Q: The target is an XRE family transcriptional regulator from Caulobacter, and its site is a patch of helices and adjoining loops.

The target sequence is: MSDAPVTTPHPTDLHVGKLIRAYRLAAGISQEALGETLGVSFQQIQKYERGMNRISASKLFEATRLLQIPPGALFEGLEADPGDGFAEHFAQFFATPYATRLASVFTKLDPRQQRALTELAESMAPGQAEPVQN

The starting design, a 70-residue minibinder, is: MTLKEQMLDAVRRKDPEVYHQAGRRYMVKTYLAAGESPEVLARNRAIMAEFKELAERGDYDALLAAVEAL

This is the structural model for those sequences.
Amino acid sequence: MSDAPVTTPHPTDLHVGKLIRAYRLAAGISQEALGETLGVSFQQIQKYERGMNRISASKLFEATRLLQIPPGALFEGLEADPGDGFAEHFAQFFATPYATRLASVFTKLDPRQQRALTELAESMAPGQAEPVQN
Amino acid sequence: MTLKEQMLDAVRRKDPEVYHQAGRRYMVKTYLAAGESPEVLARNRAIMAEFKELAERGDYDALLAAVEAL
Repeated sequence: MSDAPVTTPHPTDLHVGKLIRAYRLAAGISQEALGETLGVSFQQIQKYERGMNRISASKLFEATRLLQIPPGALFEGLEADPGDGFAEHFAQFFATPYATRLASVFTKLDPRQQRALTELAESMAPGQAEPVQN
Repeated sequence: MTLKEQMLDAVRRKDPEVYHQAGRRYMVKTYLAAGESPEVLARNRAIMAEFKELAERGDYDALLAAVEAL
């Protein structure tokens, strides 16, 4: 009997792990330093980055704080459902600079104010038809 | 807005939190697009270190020009 079960990494865990590694390298932080912050060994960090172990939501959030990135940055480019696109839009939004501040303020507005702000934002966004280019 | 445009806007507003977040995303996107190139990552880290020094000494005109040159 083999020493450990063979497990195929989940595509989401592979994606998140790839982004954790990329952001860690961009920040110049070692796997050991990241592990110290998260309370795990550097070997566990290696498994997270390779998508071999699931990372808990709490540790994932702590990682975003250490890496000084928005919480949604580690999900950027992820599709939860091919026909939906919701997860991709969510990740894109929260990877932008003002997203967290806007979200916190938006939830404090009444519905009429929310509508007005949304309509303003829609009027500022690139239009409903593709511009003609010469 | 592109990441470059977000960085330019953050420099004009003197908003270091927004600038640093956009810079980190720029580094990661270019690194991954280059096939996880260590050379691209090292180059980008050096560029961002230069930008950090410009910001720390308050030379925002130079910083804006440097970001525009990306």

How do they fit together?

A: All structures and binding outcomes here are computational estimates, and none has been measured. The binder's second helix lies across target Ala22, Tyr23, Ala26 and the loop from Gln68 to Pro70, while its third helix meets target Leu25 and Ala26. Salt bridges reach target Lys18, Glu76 and Arg101.

Q: What does R25P/M27E/Y31L do to the binder?

A: In helix 2, Arg25 pairs with target Glu76, rests against Tyr23 and hydrogen-bonds to the Ala95 backbone. Binder Met27 and Tyr31 touch target Ala26 and Ala22, respectively. The mutant shows a large predicted loss, with no reliable pose. Proline probably disrupts the helix besides removing the salt bridge, though the mutations aren't separated.

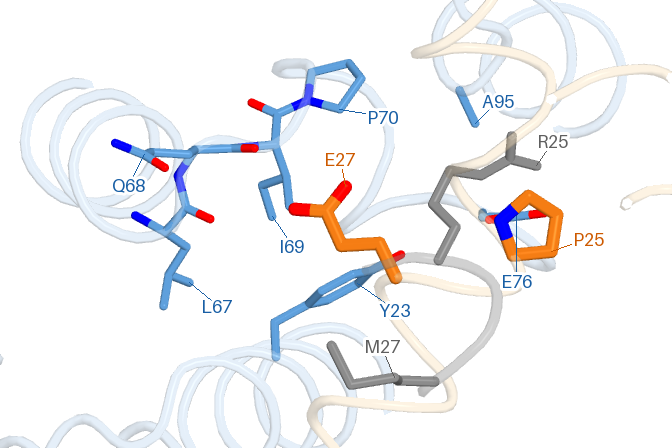
R25P and M27E are overlaid on the earlier pose near target Tyr23 and Glu76, with old side chains gray, new ones orange and target residues blue. Throughout, dashed lines are the polar contacts of just the one model drawn; a bond that most other predictions lack is treated as absent in the text.

Q: And Q21R/L41A/R45M?

A: Gln21 in helix 2 contacts target Pro70. In helix 3, Leu41 covers target Leu25 and Ala26, which Arg45 grazes. Computed binding goes down. Met45 meets target Leu25, but Ala41 hardly reaches it and Arg21 has no steady partner, suggesting that more packing is lost than gained.

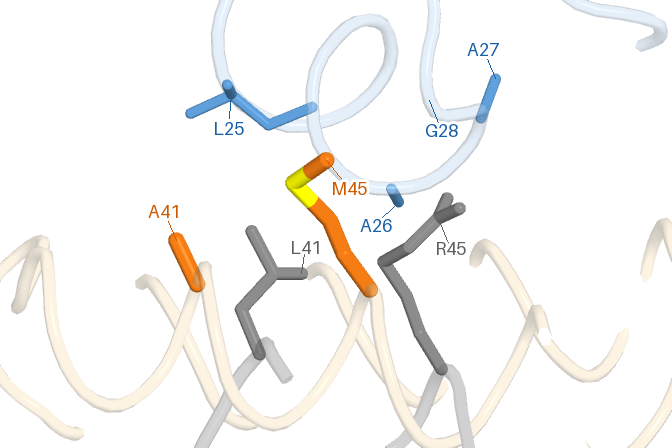
R45M and L41A appear beside target Leu25 and Ala26.

Q: What about L41W alone?

A: Replacing the leucine over target Leu25 and Ala26 with tryptophan is expected to reduce affinity. Trp41 touches both, but the binder shifts, gaining contacts with target Leu19, Ile69 and Pro70 and losing others with Ala95 and Pro97. The ring may be too bulky for the original arrangement.

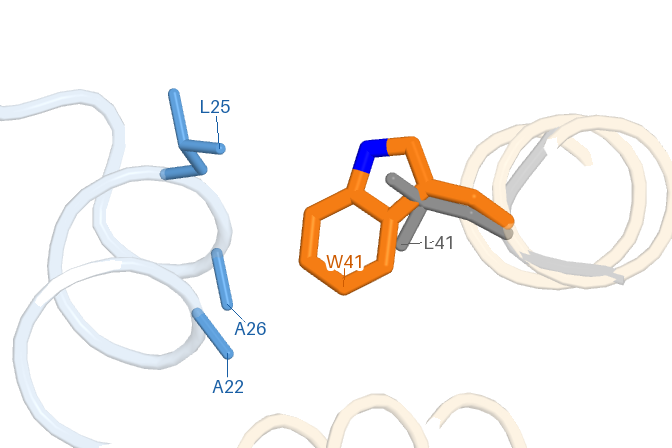
L41W is shown near target Leu25 and Ala26, with the old binder laid onto the new pose.

Q: How does V28F/L32F/L41M fare?

A: Val28 in helix 2 sits against target Ala22 and Tyr23, binder Leu32 against target Lys18 and Ala22, and binder Leu41 against target Leu25 and Ala26. Computed binding falls sharply, and no dependable pose emerges. Two added rings could crowd this closely packed face, although methionine may contribute.

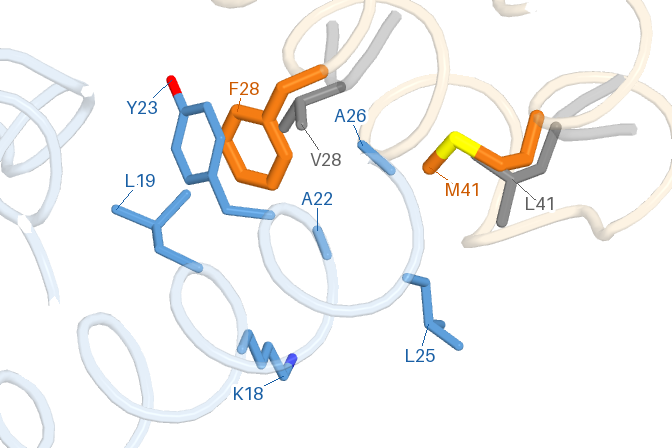
V28F and L41M are drawn with target Ala22, Tyr23, Leu25 and Ala26.

Q: What happens with L41V?

A: This shortens the side chain covering target Leu25 and Ala26. The predicted loss is large, and the binder's placement becomes uncertain. Valine branches next to the backbone, which may suit both the helix and this contact poorly.

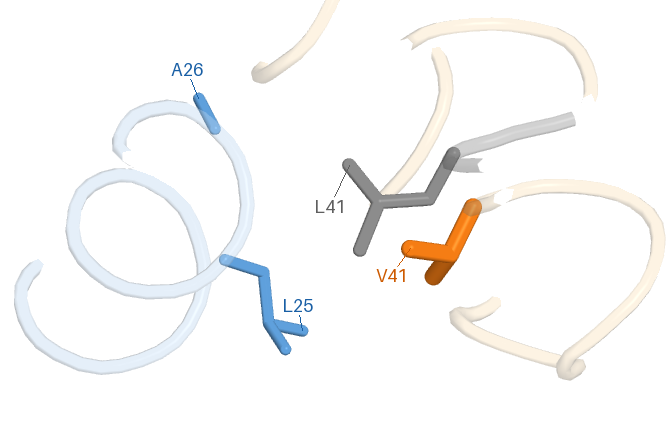
L41V is shown by target Leu25 and Ala26.

Q: And L41I?

A: The leucine on target Leu25 and Ala26 becomes its isomer. Computed binding again drops steeply, without a trustworthy pose. Isoleucine has leucine's size but valine's early branch, so shape seems to matter beyond hydrophobicity.

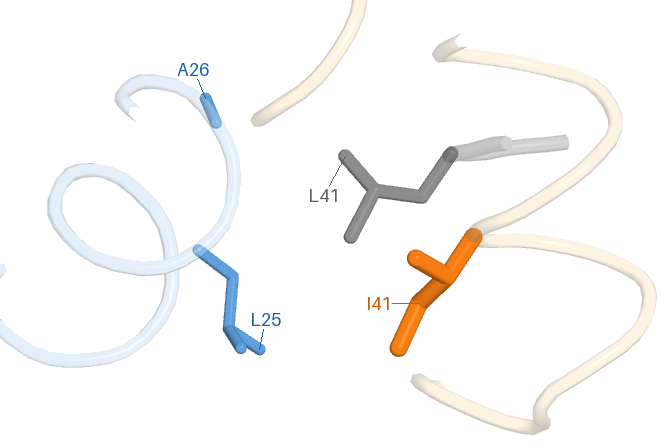
L41I appears alongside target Leu25 and Ala26.

Q: What comes of D15E/Q21R/V28L?

A: Asp15, in a binder loop, forms a salt bridge with target Arg101. Binder Gln21 touches target Pro70, and binder Val28 touches target Ala22 and Tyr23. The mutant is expected to reduce affinity greatly, and its contacts can't be assigned. All three side chains lengthen, so crowding is plausible, but no single mutation can be blamed.

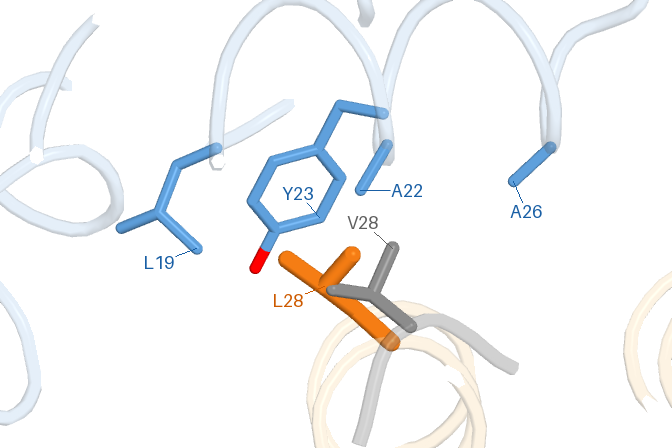
V28L is drawn near target Ala22 and Tyr23.

Q: How about Q6Y?

A: Gln6 in helix 1 leans on target Pro97. Computed binding stays about level. Tyr6 keeps that contact, apparently with no added benefit from its ring, and the starting design remains the best design so far.

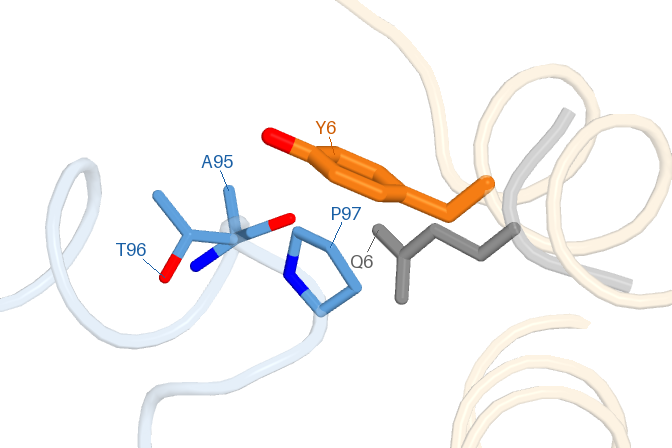
Q6Y is shown beside target Pro97.

Q: What does R25L/L41A/R45W do?

A: Arg25 engages target Tyr23, Glu76 and Ala95, while binder Leu41 and, faintly, Arg45 meet target Leu25 and Ala26. The result is a large predicted loss, with no settled pose. Leucine cannot replace arginine's salt bridge, a possible cause alongside the altered packing of helix 3.

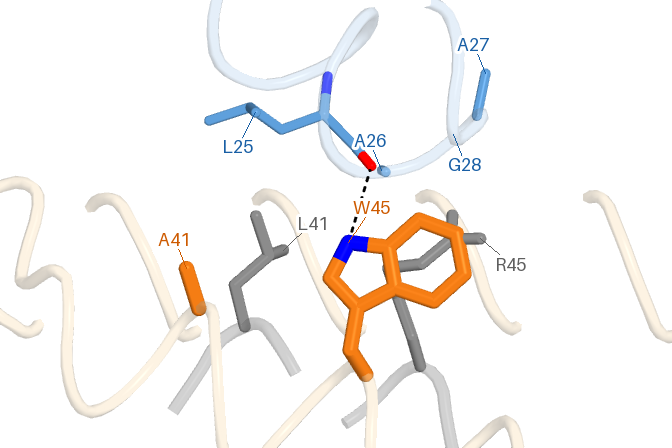
R45W and L41A appear with target Leu25 through Gly28.

Q: And D9E/R24Y/E36Q?

A: Asp9 in helix 1 brushes target Tyr98. Arg24 in helix 2 hydrogen-bonds to target Gln68, through both backbone and side chain, and touches Ile69. Binder loop residue Glu36 pairs with target Lys18. Computed binding goes down. Tyr24 lies against target Ala26 and Ala27 instead, binder Gln36 only skims target Lys18, and binder Glu9 has no stable contact. The lost polar interactions are a likely cause.

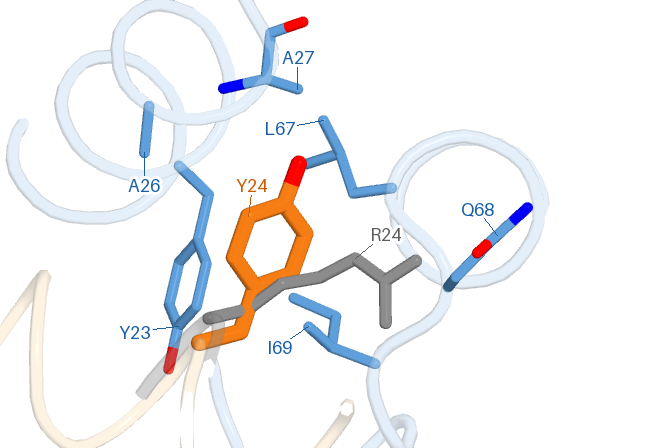
R24Y is drawn among target Ala26, Ala27, Gln68 and Ile69.

Q: What about Q6W/D15I/L41V?

A: Gln6 touches target Pro97, binder Asp15 pairs with target Arg101, and binder Leu41 covers target Leu25 and Ala26. Affinity is expected to fall greatly, and the pose is unresolved. L41V does comparable damage alone, so it could account for this.

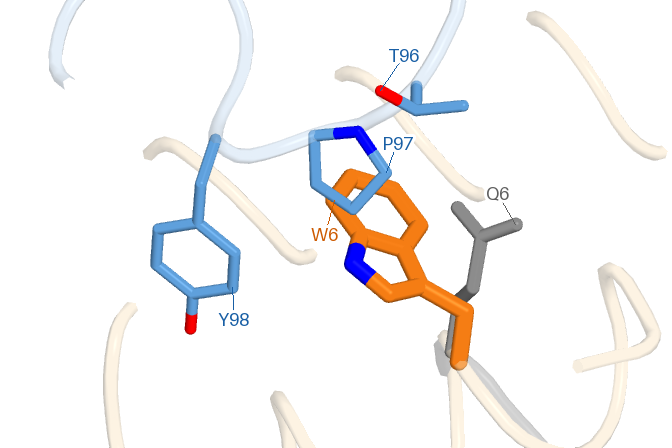
Q6W is overlaid on the earlier pose near target Pro97 and Tyr98.

Q: How does D9Y compare?

A: Asp9 makes only glancing contact with target Tyr98. Predicted binding is essentially unchanged. Tyr9 finds no lasting partner, suggesting that this position is peripheral.

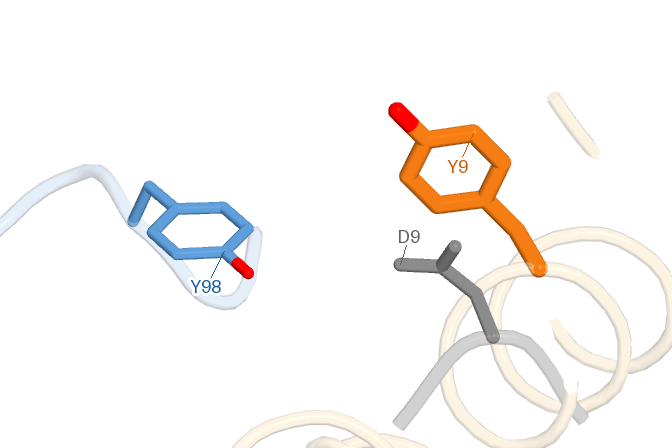
D9Y is shown with target Tyr98.

Q: What follows from V18R/R24L/R45Y?

A: Val18 in helix 2 rests on target Pro97 and Tyr98, binder Arg24 bonds to target Gln68, and binder Arg45 skims target Leu25 through Gly28. Computed binding holds roughly steady, and the mutant isn't kept. Leu24 meets target Tyr23, Ala26 and Ala27, while binder Tyr45 hydrogen-bonds to the backbone of target Leu25. Binder Arg18 has no consistent partner. The new contacts may offset those lost, including the bonds to target Gln68 and Ala95.

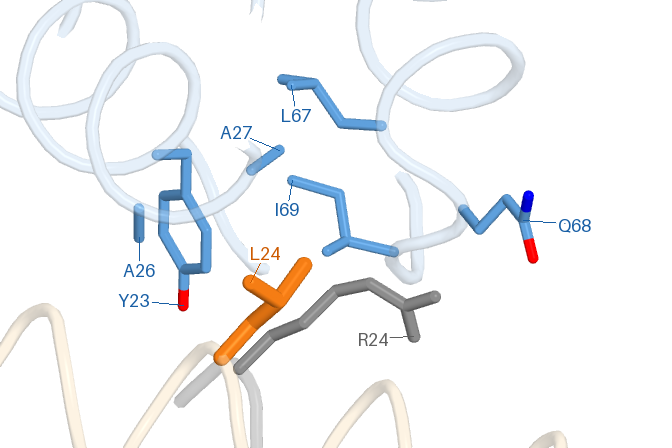
R24L appears near target Tyr23, Ala26, Ala27 and Gln68.

Q: And Y19F?

A: Tyr19 in helix 2 has no steady contact with the target. Removing its hydroxyl brings a predicted gain, making this the best design so far. Phe19 has no such contact either, so the contacts don't explain it; an effect on the binder's own packing is possible.

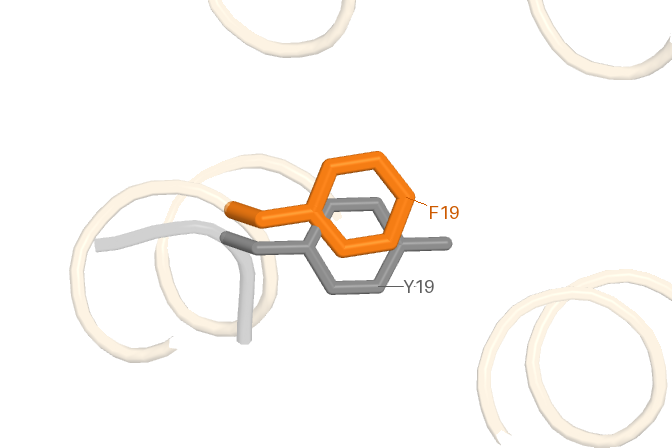
Y19F is shown with no target residue close enough to draw.

Q: With Y19F carried forward, what does E36R do?

A: In this design, loop residue Glu36 only just reaches target Lys18. Computed binding goes far down, leaving no reliable pose. Reversing the charge probably sets up repulsion with that lysine, even though the original contact is light.

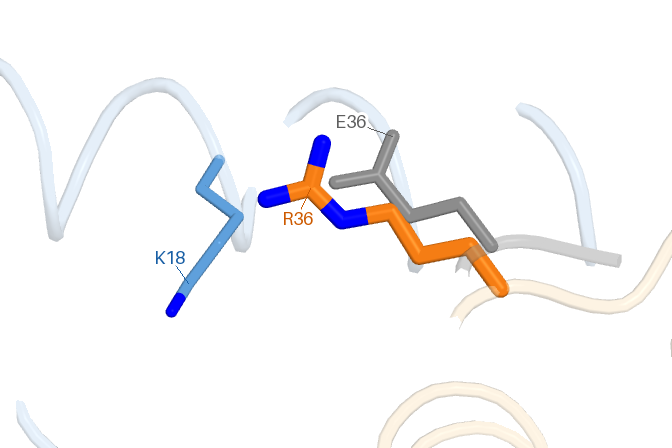
E36R is drawn beside target Lys18.

Q: How about P16A/H20M/Y60W?

A: Pro16 and His20 in helix 2 and Tyr60 in helix 4 all lack stable target contacts. The mutant is expected to enhance affinity and becomes the best design so far. The new residues also stay off the target. Elsewhere, binder Gln21 gains contact with target Ile69 and binder Leu32 with target Ala22, while target Ala26 loses its packing with binder Met27 and a hydrogen bond from binder Arg45. The helices may settle differently, but no mutation can be credited individually.

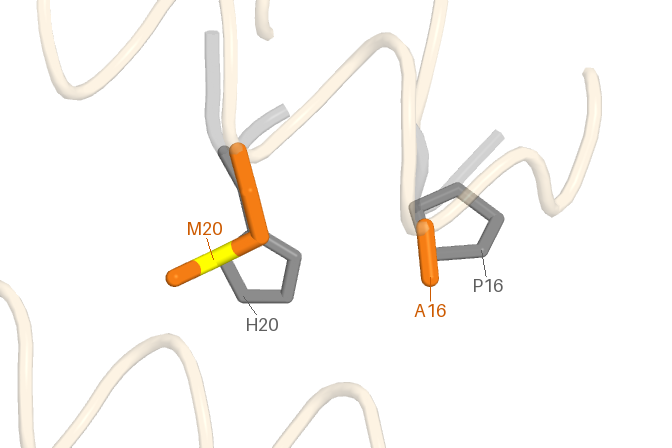
P16A and H20M appear without any target residue in drawing range.

Q: Building on that mutant, what happens with R24T?

A: Arg24 still hydrogen-bonds to target Gln68 and lies against Ile69. There is a predicted loss. Thr24 touches target Tyr23 instead, and binder Gln21 loses target Ile69. Threonine seems too short to reach that loop, and unlike the earlier leucine it has no accompanying mutations that might compensate.

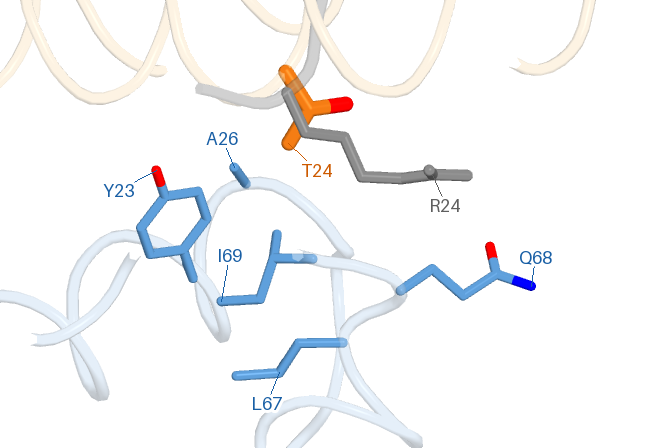
R24T is shown with target Tyr23, Gln68 and Ile69.

Q: And R57N?

A: Arg57 in helix 3 has no regular partner on the target. Computed binding hardly moves, so arginine stays. Asn57 likewise finds none, and although binder Gln21 loses target Ile69, that contact alone appears to matter little.

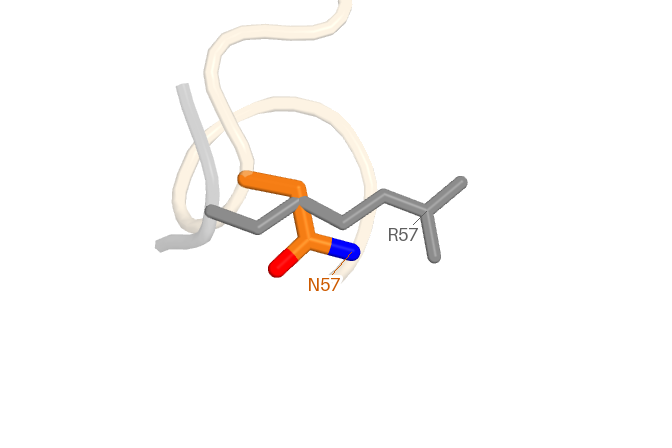
R57N is drawn with no target residue nearby.

Q: What does E36I do?

A: In the best design so far, Glu36 forms a salt bridge with target Lys18. The mutation is expected to reduce affinity substantially. Ile36 merely grazes target Arg21 and Leu25. Binder Arg45 gains a hydrogen bond to the backbone of target Leu25, and binder Gln21 loses target Ile69. Losing the negative charge is the likely problem, consistent with the glutamine and arginine mutants.

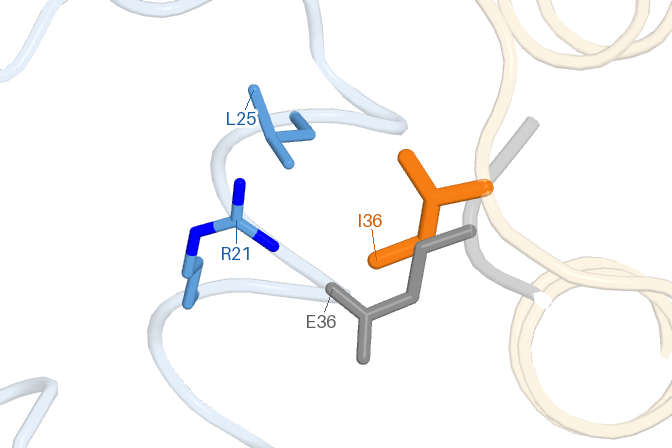
E36I appears near target Arg21 and Leu25, with the old binder laid onto the new pose.

Q: Which design is best overall?

A: It is P16A/Y19F/H20M/Y60W, with a large predicted gain over the start and a confidently modelled interface.

Its sequence is: MTLKEQMLDAVRRKDAEVFMQAGRRYMVKTYLAAGESPEVLARNRAIMAEFKELAERGDWDALLAAVEAL

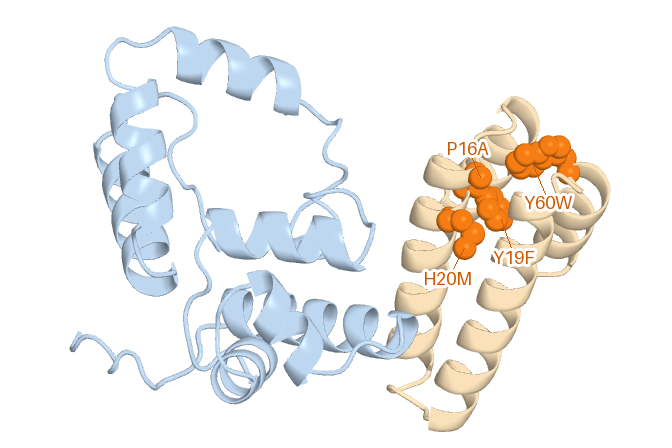
The whole final complex shows the target in pale blue and the binder in pale orange, with the P16A/Y19F/H20M/Y60W side chains as orange spheres.

Q: What does this target want from a binder?

A: The predictions favor a closely fitted hydrophobic center. Binder Val28, Tyr31 and Leu32 gather around target Ala22, while binder Leu41 covers target Leu25 and Ala26, with binder Arg45 alongside. Leucine at 41 is preferred over valine, isoleucine and tryptophan. Larger residues at 28 look unfavorable too, though they appear only in combinations.

Around that center, the predictions favor complementary polar side chains: binder Glu36 for target Lys18, binder Arg24 for target Gln68 and, on evidence from combined mutations only, binder Arg25 for target Glu76 and binder Gln21 against target Pro70. They argue against removing the negative charge at 36 and probably against proline in the middle of helix 2. The predicted gains come from keeping these interface residues and changing positions that have no steady contact with the target.